Biochemist: How does an antibody grip a site that mixes greasy helical side chains, charged groups and exposed backbone? The target is a bacterial PIN domain-containing protein.

Target sequence: MTLIFDAGAFVAAERGDRQVMALLKAELLAGRTPVTHGGVVGQIWRGGQGRQAPVARLLDGVEVVPLDDELGRHAGVLLKHTGGRDVIDAAVVLLARDGDTILTSDPGDLTALAAEADIHLDLVTV

Starting Fv: VH: QVQLVQSGAEVKKPGSSVKVSCKASGYTSDRAAFSWVRQAPGQGLEYLGIIVLDVLITNYNEKFKGRVTITADKSTSTAYMELSSLRSEDTAVYYCARQKPQSYRDLTSEEVWGQGTMVTVSS VL: DVVMTQSPLSLPVTLGQPASISCRSSQSLVNILGNSDLYWFQQRPGQSPRRLIYKVSSRDSGVPDRFSGSGSGTDFTLKISRVEAEDVGVYYCMQRLNVQFTFGQGTKLEIK

Computed backbone of the complex, before any changes:
Amino acid sequence: MTLIFDAGAFVAAERGDRQVMALLKAELLAGRTPVTHGGVVGQIWRGGQGRQAPVARLLDGVEVVPLDDELGRHAGVLLKHTGGRDVIDAAVVLLARDGDTILTSDPGDLTALAAEADIHLDLVTV
Amino acid sequence: QVQLVQSGAEVKKPGSSVKVSCKASGYTSDRAAFSWVRQAPGQGLEYLGIIVLDVLITNYNEKFKGRVTITADKSTSTAYMELSSLRSEDTAVYYCARQKPQSYRDLTSEEVWGQGTMVTVSS
Amino acid sequence: DVVMTQSPLSLPVTLGQPASISCRSSQSLVNILGNSDLYWFQQRPGQSPRRLIYKVSSRDSGVPDRFSGSGSGTDFTLKISRVEAEDVGVYYCMQRLNVQFTFGQGTKLEIK
């Protein structure tokens, strides 16, 4: 089971919520590396100054999967079927396998994408 | 193939400190975890602590808080365990273990153990 | 702290027969993500420990399929379907809930 971070997880940490850092630590000590992709990094990274020290610490502990051509094409196909336009959310869902968990601030945005992708995953709200 | 080589046996007096090294030879990946476990003669296994390389996150058994320090040199893939204020009941074999964490592209989990380091504390 | 209790502590077994080792935790090992981080280790006489099972039921590479792990919540079992001479040693369960890692007392498996 892989823990996947969307932008909401990093935003929660930027606002001072320590739950996300505690989850990262627990997963790393258990031998698992949480995952995100480069598009999520682009949504949340503004240089690491000010309130972004916690975001920087999270990024140090997660594996950032490239939003490459293959993932981008899969995201585009998923969006065609849902009528959505958020390639970043589509790519987050496509990182998941059955039984994976996405840590998100708004699970409603991901539900239709997960259903269309036929991926049985858990959405945990932060 | 990753192999762990620990430093040699030590004989210590009560009140002193010991530092055991554990070097991974062979290819190692980022975020490898090194854990330390000891075994007193004829006894079971007792966890001491763990360090995750790259991010240097640590966790210690609370029984040893204040006496155990685990450090690592990421560039040499070497972990260290130092136990201070030694007592005779600290006489044990000290093991390190390295775990390769699961990653997005490699869901396999691997763990290898060092040969153990005998630490004898006697007055 | 989470206490891990193994049963039996001594397990004499006839070659070729099954063996079963129980491990019970003082509290549920299920975390917020639904994982149970329970591990099984084997220590043969005179050797370093070796991990057999991770995450309750996943076998490490090179571990024979006669070893299987199962359980949930507080009750976990290691089974050996047919004991072989090389299986002699001490078996430990371990948990990693809330980053406080504890071992069971060990179960010494011997051939009768």

Structural biologist: It has to cover nonpolar surface while finding partners for the polar groups it takes from water. All structures and binding effects here are computed and await experimental testing. Numbering runs sequentially along each chain, without an antibody scheme.

Biochemist: The first step is heavy-chain R31Q. Arg31 rests on target Thr33 and hydrogen-bonds to the backbone of Asp60 and Val62.

Structural biologist: That is predicted to be deleterious. Gln31 only grazes target Leu28, Asp60 and Gly61, probably lacking the reach to replace arginine's bonds.

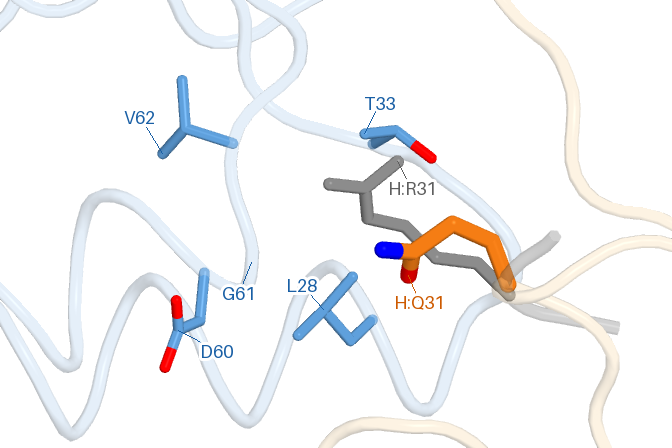
Heavy-chain R31Q near target Thr33, Asp60 and Val62, with the old side chain gray, the new orange and target residues blue. Here and below, any dashes link polar atoms that lie close in one sampled model; the text goes by what most predictions agree on, which may be fewer bonds.

Biochemist: What about light-chain F101Y? Phe101 lies against target Leu29.

Structural biologist: The prediction is neutral. Tyr101 hydrogen-bonds to that leucine's backbone, perhaps just repaying the cost of taking its hydroxyl out of water.

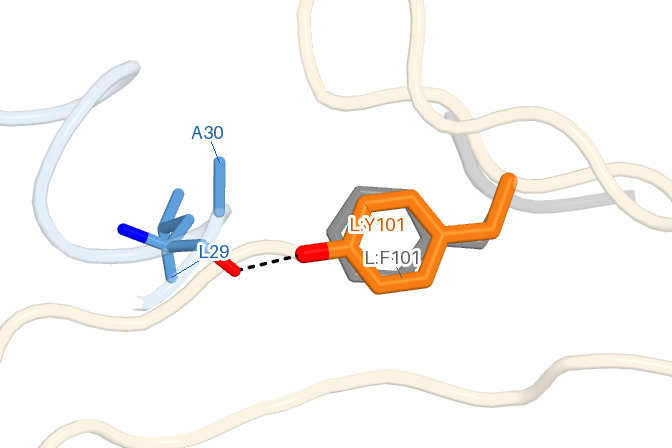
Light-chain F101Y beside target Leu29 and Ala30.

Biochemist: Heavy-chain Gln102 hydrogen-bonds through its backbone to target Gly31 and Thr33. How does Q102E fare?

Structural biologist: It is predicted to be strongly deleterious. No reliable binding arrangement emerges, so new contacts are unknown. Burying a negative charge beside those bonds may be costly.

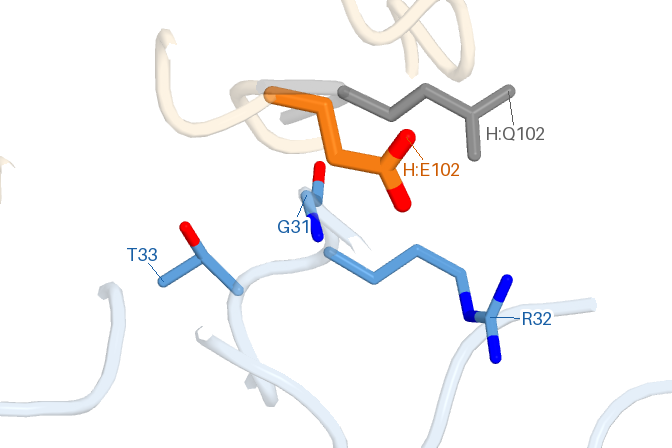
Heavy-chain Q102E with target Gly31, Arg32 and Thr33.

Biochemist: And heavy-chain I57Q, where isoleucine leans on target Lys25?

Structural biologist: Strongly deleterious in the prediction, and the complex cannot be modelled with confidence. Lysine has a long hydrocarbon stem, which plausibly suits isoleucine better than a polar amide.

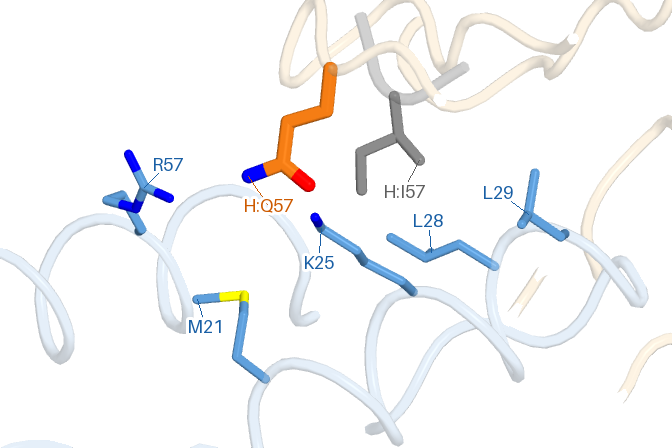
Heavy-chain I57Q near target Lys25, Leu28 and Leu29.

Biochemist: Light-chain Asn35 touches target Met1 and Arg32. What does N35Q do?

Structural biologist: This mutation is predicted to be neutral. Gln35 hydrogen-bonds to target Arg32, while heavy-chain Gln99 replaces light-chain Tyr39 in bonding to the backbone of target Ala30. The exchanges may balance out.

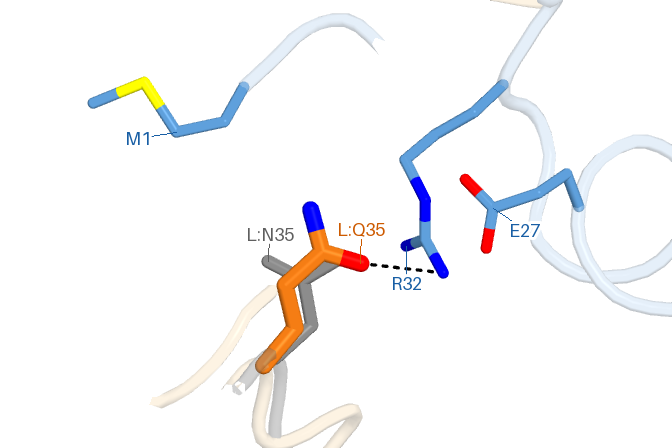
Light-chain N35Q with target Met1, Glu27 and Arg32.

Biochemist: Take heavy-chain Y104N. Tyr104 nestles against target Val35, Val65, Leu95 and Arg97. It hydrogen-bonds to the Leu95 backbone, and its own backbone bonds to target Glu63 and Arg97.

Structural biologist: A strongly deleterious effect is predicted, with no trustworthy placement of the antibody. Asparagine is probably too short and polar to replace a ring spanning that nonpolar patch.

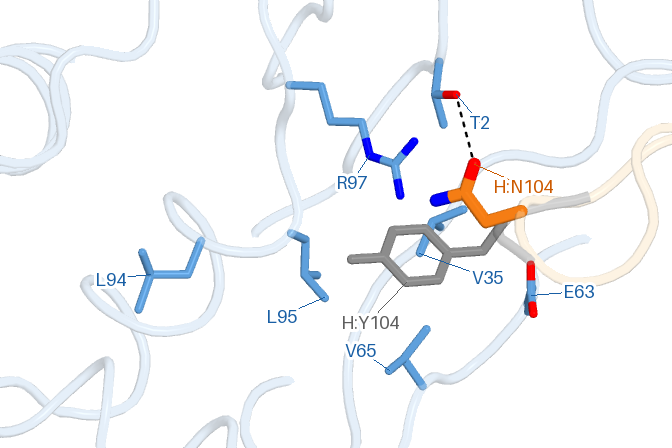
Heavy-chain Y104N among target Val35, Val65, Leu95 and Arg97.

Biochemist: Light-chain Arg96 only brushes target Leu29 and Ala30. What happens with R96L?

Structural biologist: It is predicted to be beneficial, and is the first mutation carried into the parent sequence, against which each step is judged. Leu96 settles onto both residues, and light-chain Val99 gains contact with target Ala26. This nonpolar end of the helix likely prefers hydrocarbon to a charge.

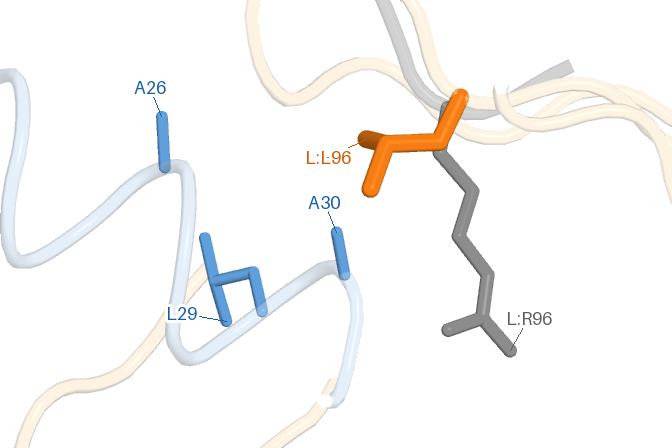
Light-chain R96L beside target Ala26, Leu29 and Ala30.

Biochemist: Next is heavy-chain P101L, where proline sits against target Gly31.

Structural biologist: The prediction is beneficial, so it joins the parent sequence. Leu101 keeps that contact and reaches target Leu28. Extra nonpolar packing may outweigh a hydrogen bond lost between light-chain Asn35 and the backbone of target Met1.

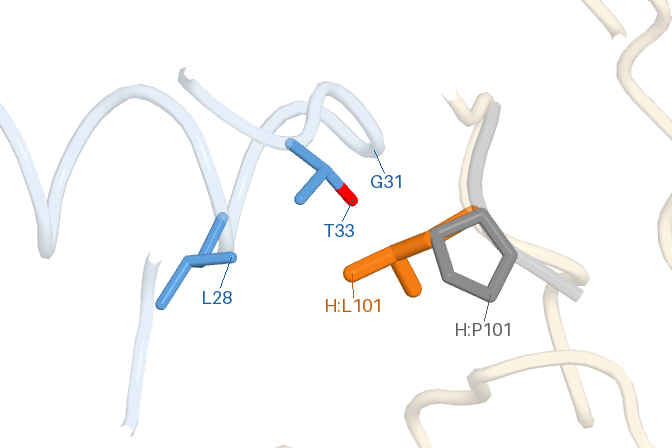
Heavy-chain P101L with target Leu28, Gly31 and Thr33.

Biochemist: Light-chain Val99 now contacts target Ala26 and Leu29. How about V99E?

Structural biologist: It is predicted to be neutral, so valine stays. Glu99 touches target Leu29 and Lys25, forming a salt bridge with the lysine. The Ala26 contact disappears, however, and heavy-chain Ile50 loses target Leu29, possibly cancelling the gain.

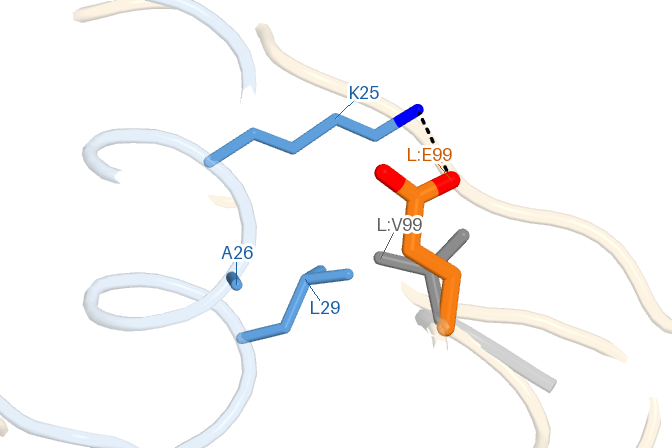
Light-chain V99E near target Lys25, Ala26 and Leu29.

Biochemist: And light-chain K55M? Lys55 scarcely reaches target Met1 and Arg32.

Structural biologist: Neutral, by prediction. Methionine makes the same glancing contacts, suggesting that neither side chain contributes much.

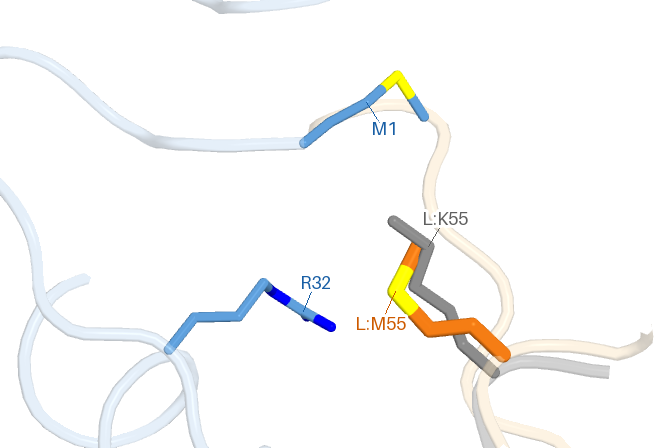
Light-chain K55M with target Met1 and Arg32.

Biochemist: Back at light-chain Asn35, against target Met1 and Arg32, what does N35W give?

Structural biologist: A neutral effect is predicted. Trp35 keeps Met1 but gives up Arg32, so its bulk apparently buys nothing.

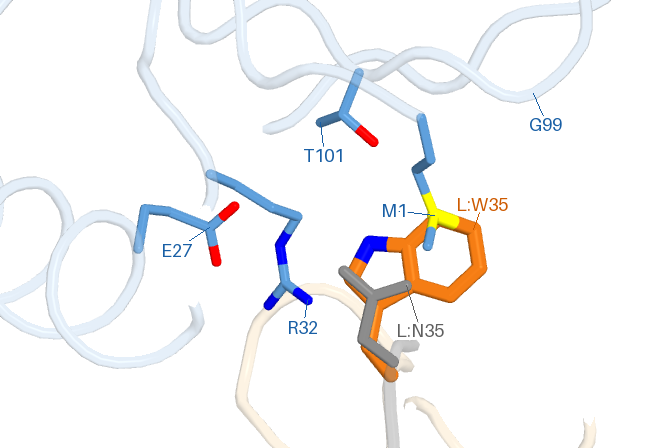
Light-chain N35W near target Met1, Arg32 and Thr101.

Biochemist: And light-chain N35F, starting from those same asparagine contacts?

Structural biologist: That too is predicted to be neutral, and asparagine remains. Phe35 touches both target residues. With an amide and two aromatics faring alike, the position seems tolerant.

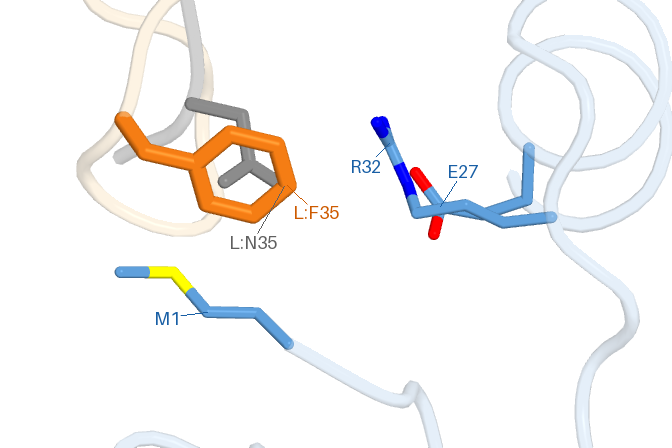
Light-chain N35F beside target Met1, Glu27 and Arg32.

Biochemist: In the current parent sequence, light-chain Leu96 rests on target Ala30. What about L96F?

Structural biologist: The step is predicted to be neutral, leaving leucine in place. Phe96 covers target Ala26, Leu29 and Ala30. Being nonpolar may matter more here than being larger.

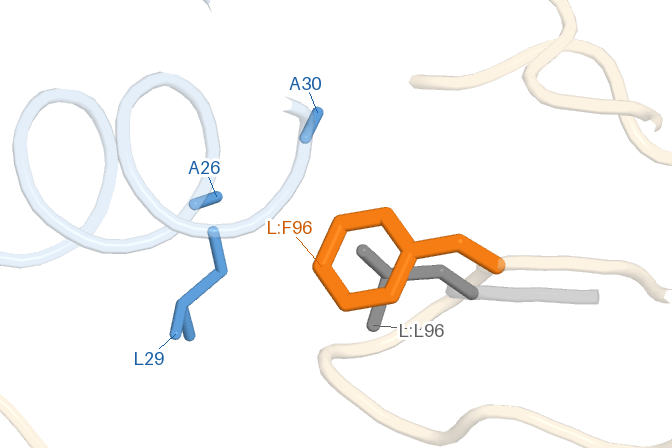
Light-chain L96F with target Ala26, Leu29 and Ala30.

Biochemist: Heavy-chain Asp54 has no consistent contact with the target. How does D54H fare?

Structural biologist: It is predicted to be beneficial and enters the parent sequence. His54 lies against target Leu28 and hydrogen-bonds to the Gly61 backbone, while heavy-chain Arg31 trades its contacts with target Gly61 for a bond to the Val62 backbone. Histidine probably helps by offering a ring and a hydrogen-bond donor, both of which aspartate lacks.

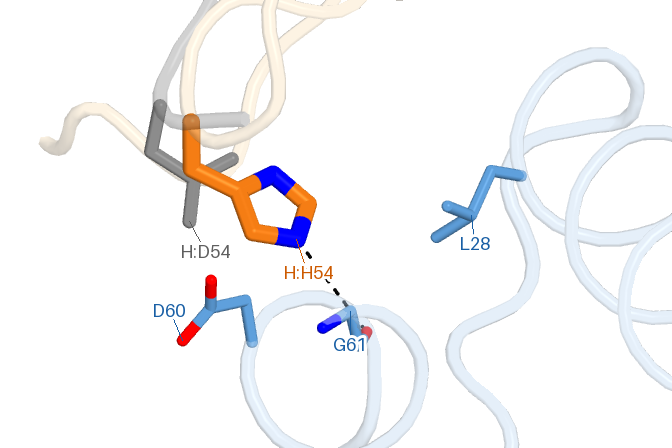
Heavy-chain D54H near target Leu28, Asp60 and Gly61.

Biochemist: Which variant ranks highest overall?

Structural biologist: The one combining light-chain R96L with heavy-chain P101L+D54H. Together they are predicted to be strongly beneficial relative to the start, and the interface is modelled with confidence.

Final Fv: VH: QVQLVQSGAEVKKPGSSVKVSCKASGYTSDRAAFSWVRQAPGQGLEYLGIIVLHVLITNYNEKFKGRVTITADKSTSTAYMELSSLRSEDTAVYYCARQKLQSYRDLTSEEVWGQGTMVTVSS VL: DVVMTQSPLSLPVTLGQPASISCRSSQSLVNILGNSDLYWFQQRPGQSPRRLIYKVSSRDSGVPDRFSGSGSGTDFTLKISRVEAEDVGVYYCMQLLNVQFTFGQGTKLEIK

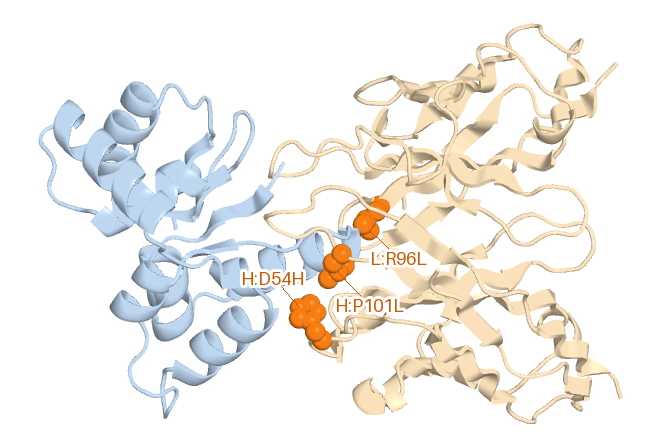
The final complex, with the target pale blue, the binder pale orange and side chains differing from the start as orange spheres.

Biochemist: So what does this target want from a binder?

Structural biologist: The predictions favor nonpolar cover from target Lys25 through Gly31: isoleucine at heavy-chain 57, leucine at heavy-chain 101, and leucine or phenylalanine at light-chain 96. They also favor donors that reach the target's backbone, namely heavy-chain Arg31, His54 and Tyr104, with the tyrosine ring covering target Val35, Val65 and Leu95. Heavy-chain Gln102 adds backbone pairing.

They disfavor charge at light-chain 96 in the form of arginine, acidic residues at heavy-chain 54 and 102, and amides at heavy-chain 31, 57 and 104. The substitutions at light-chain 35, 55, 99 and 101 make little predicted difference, even when they add a hydrogen bond or salt bridge.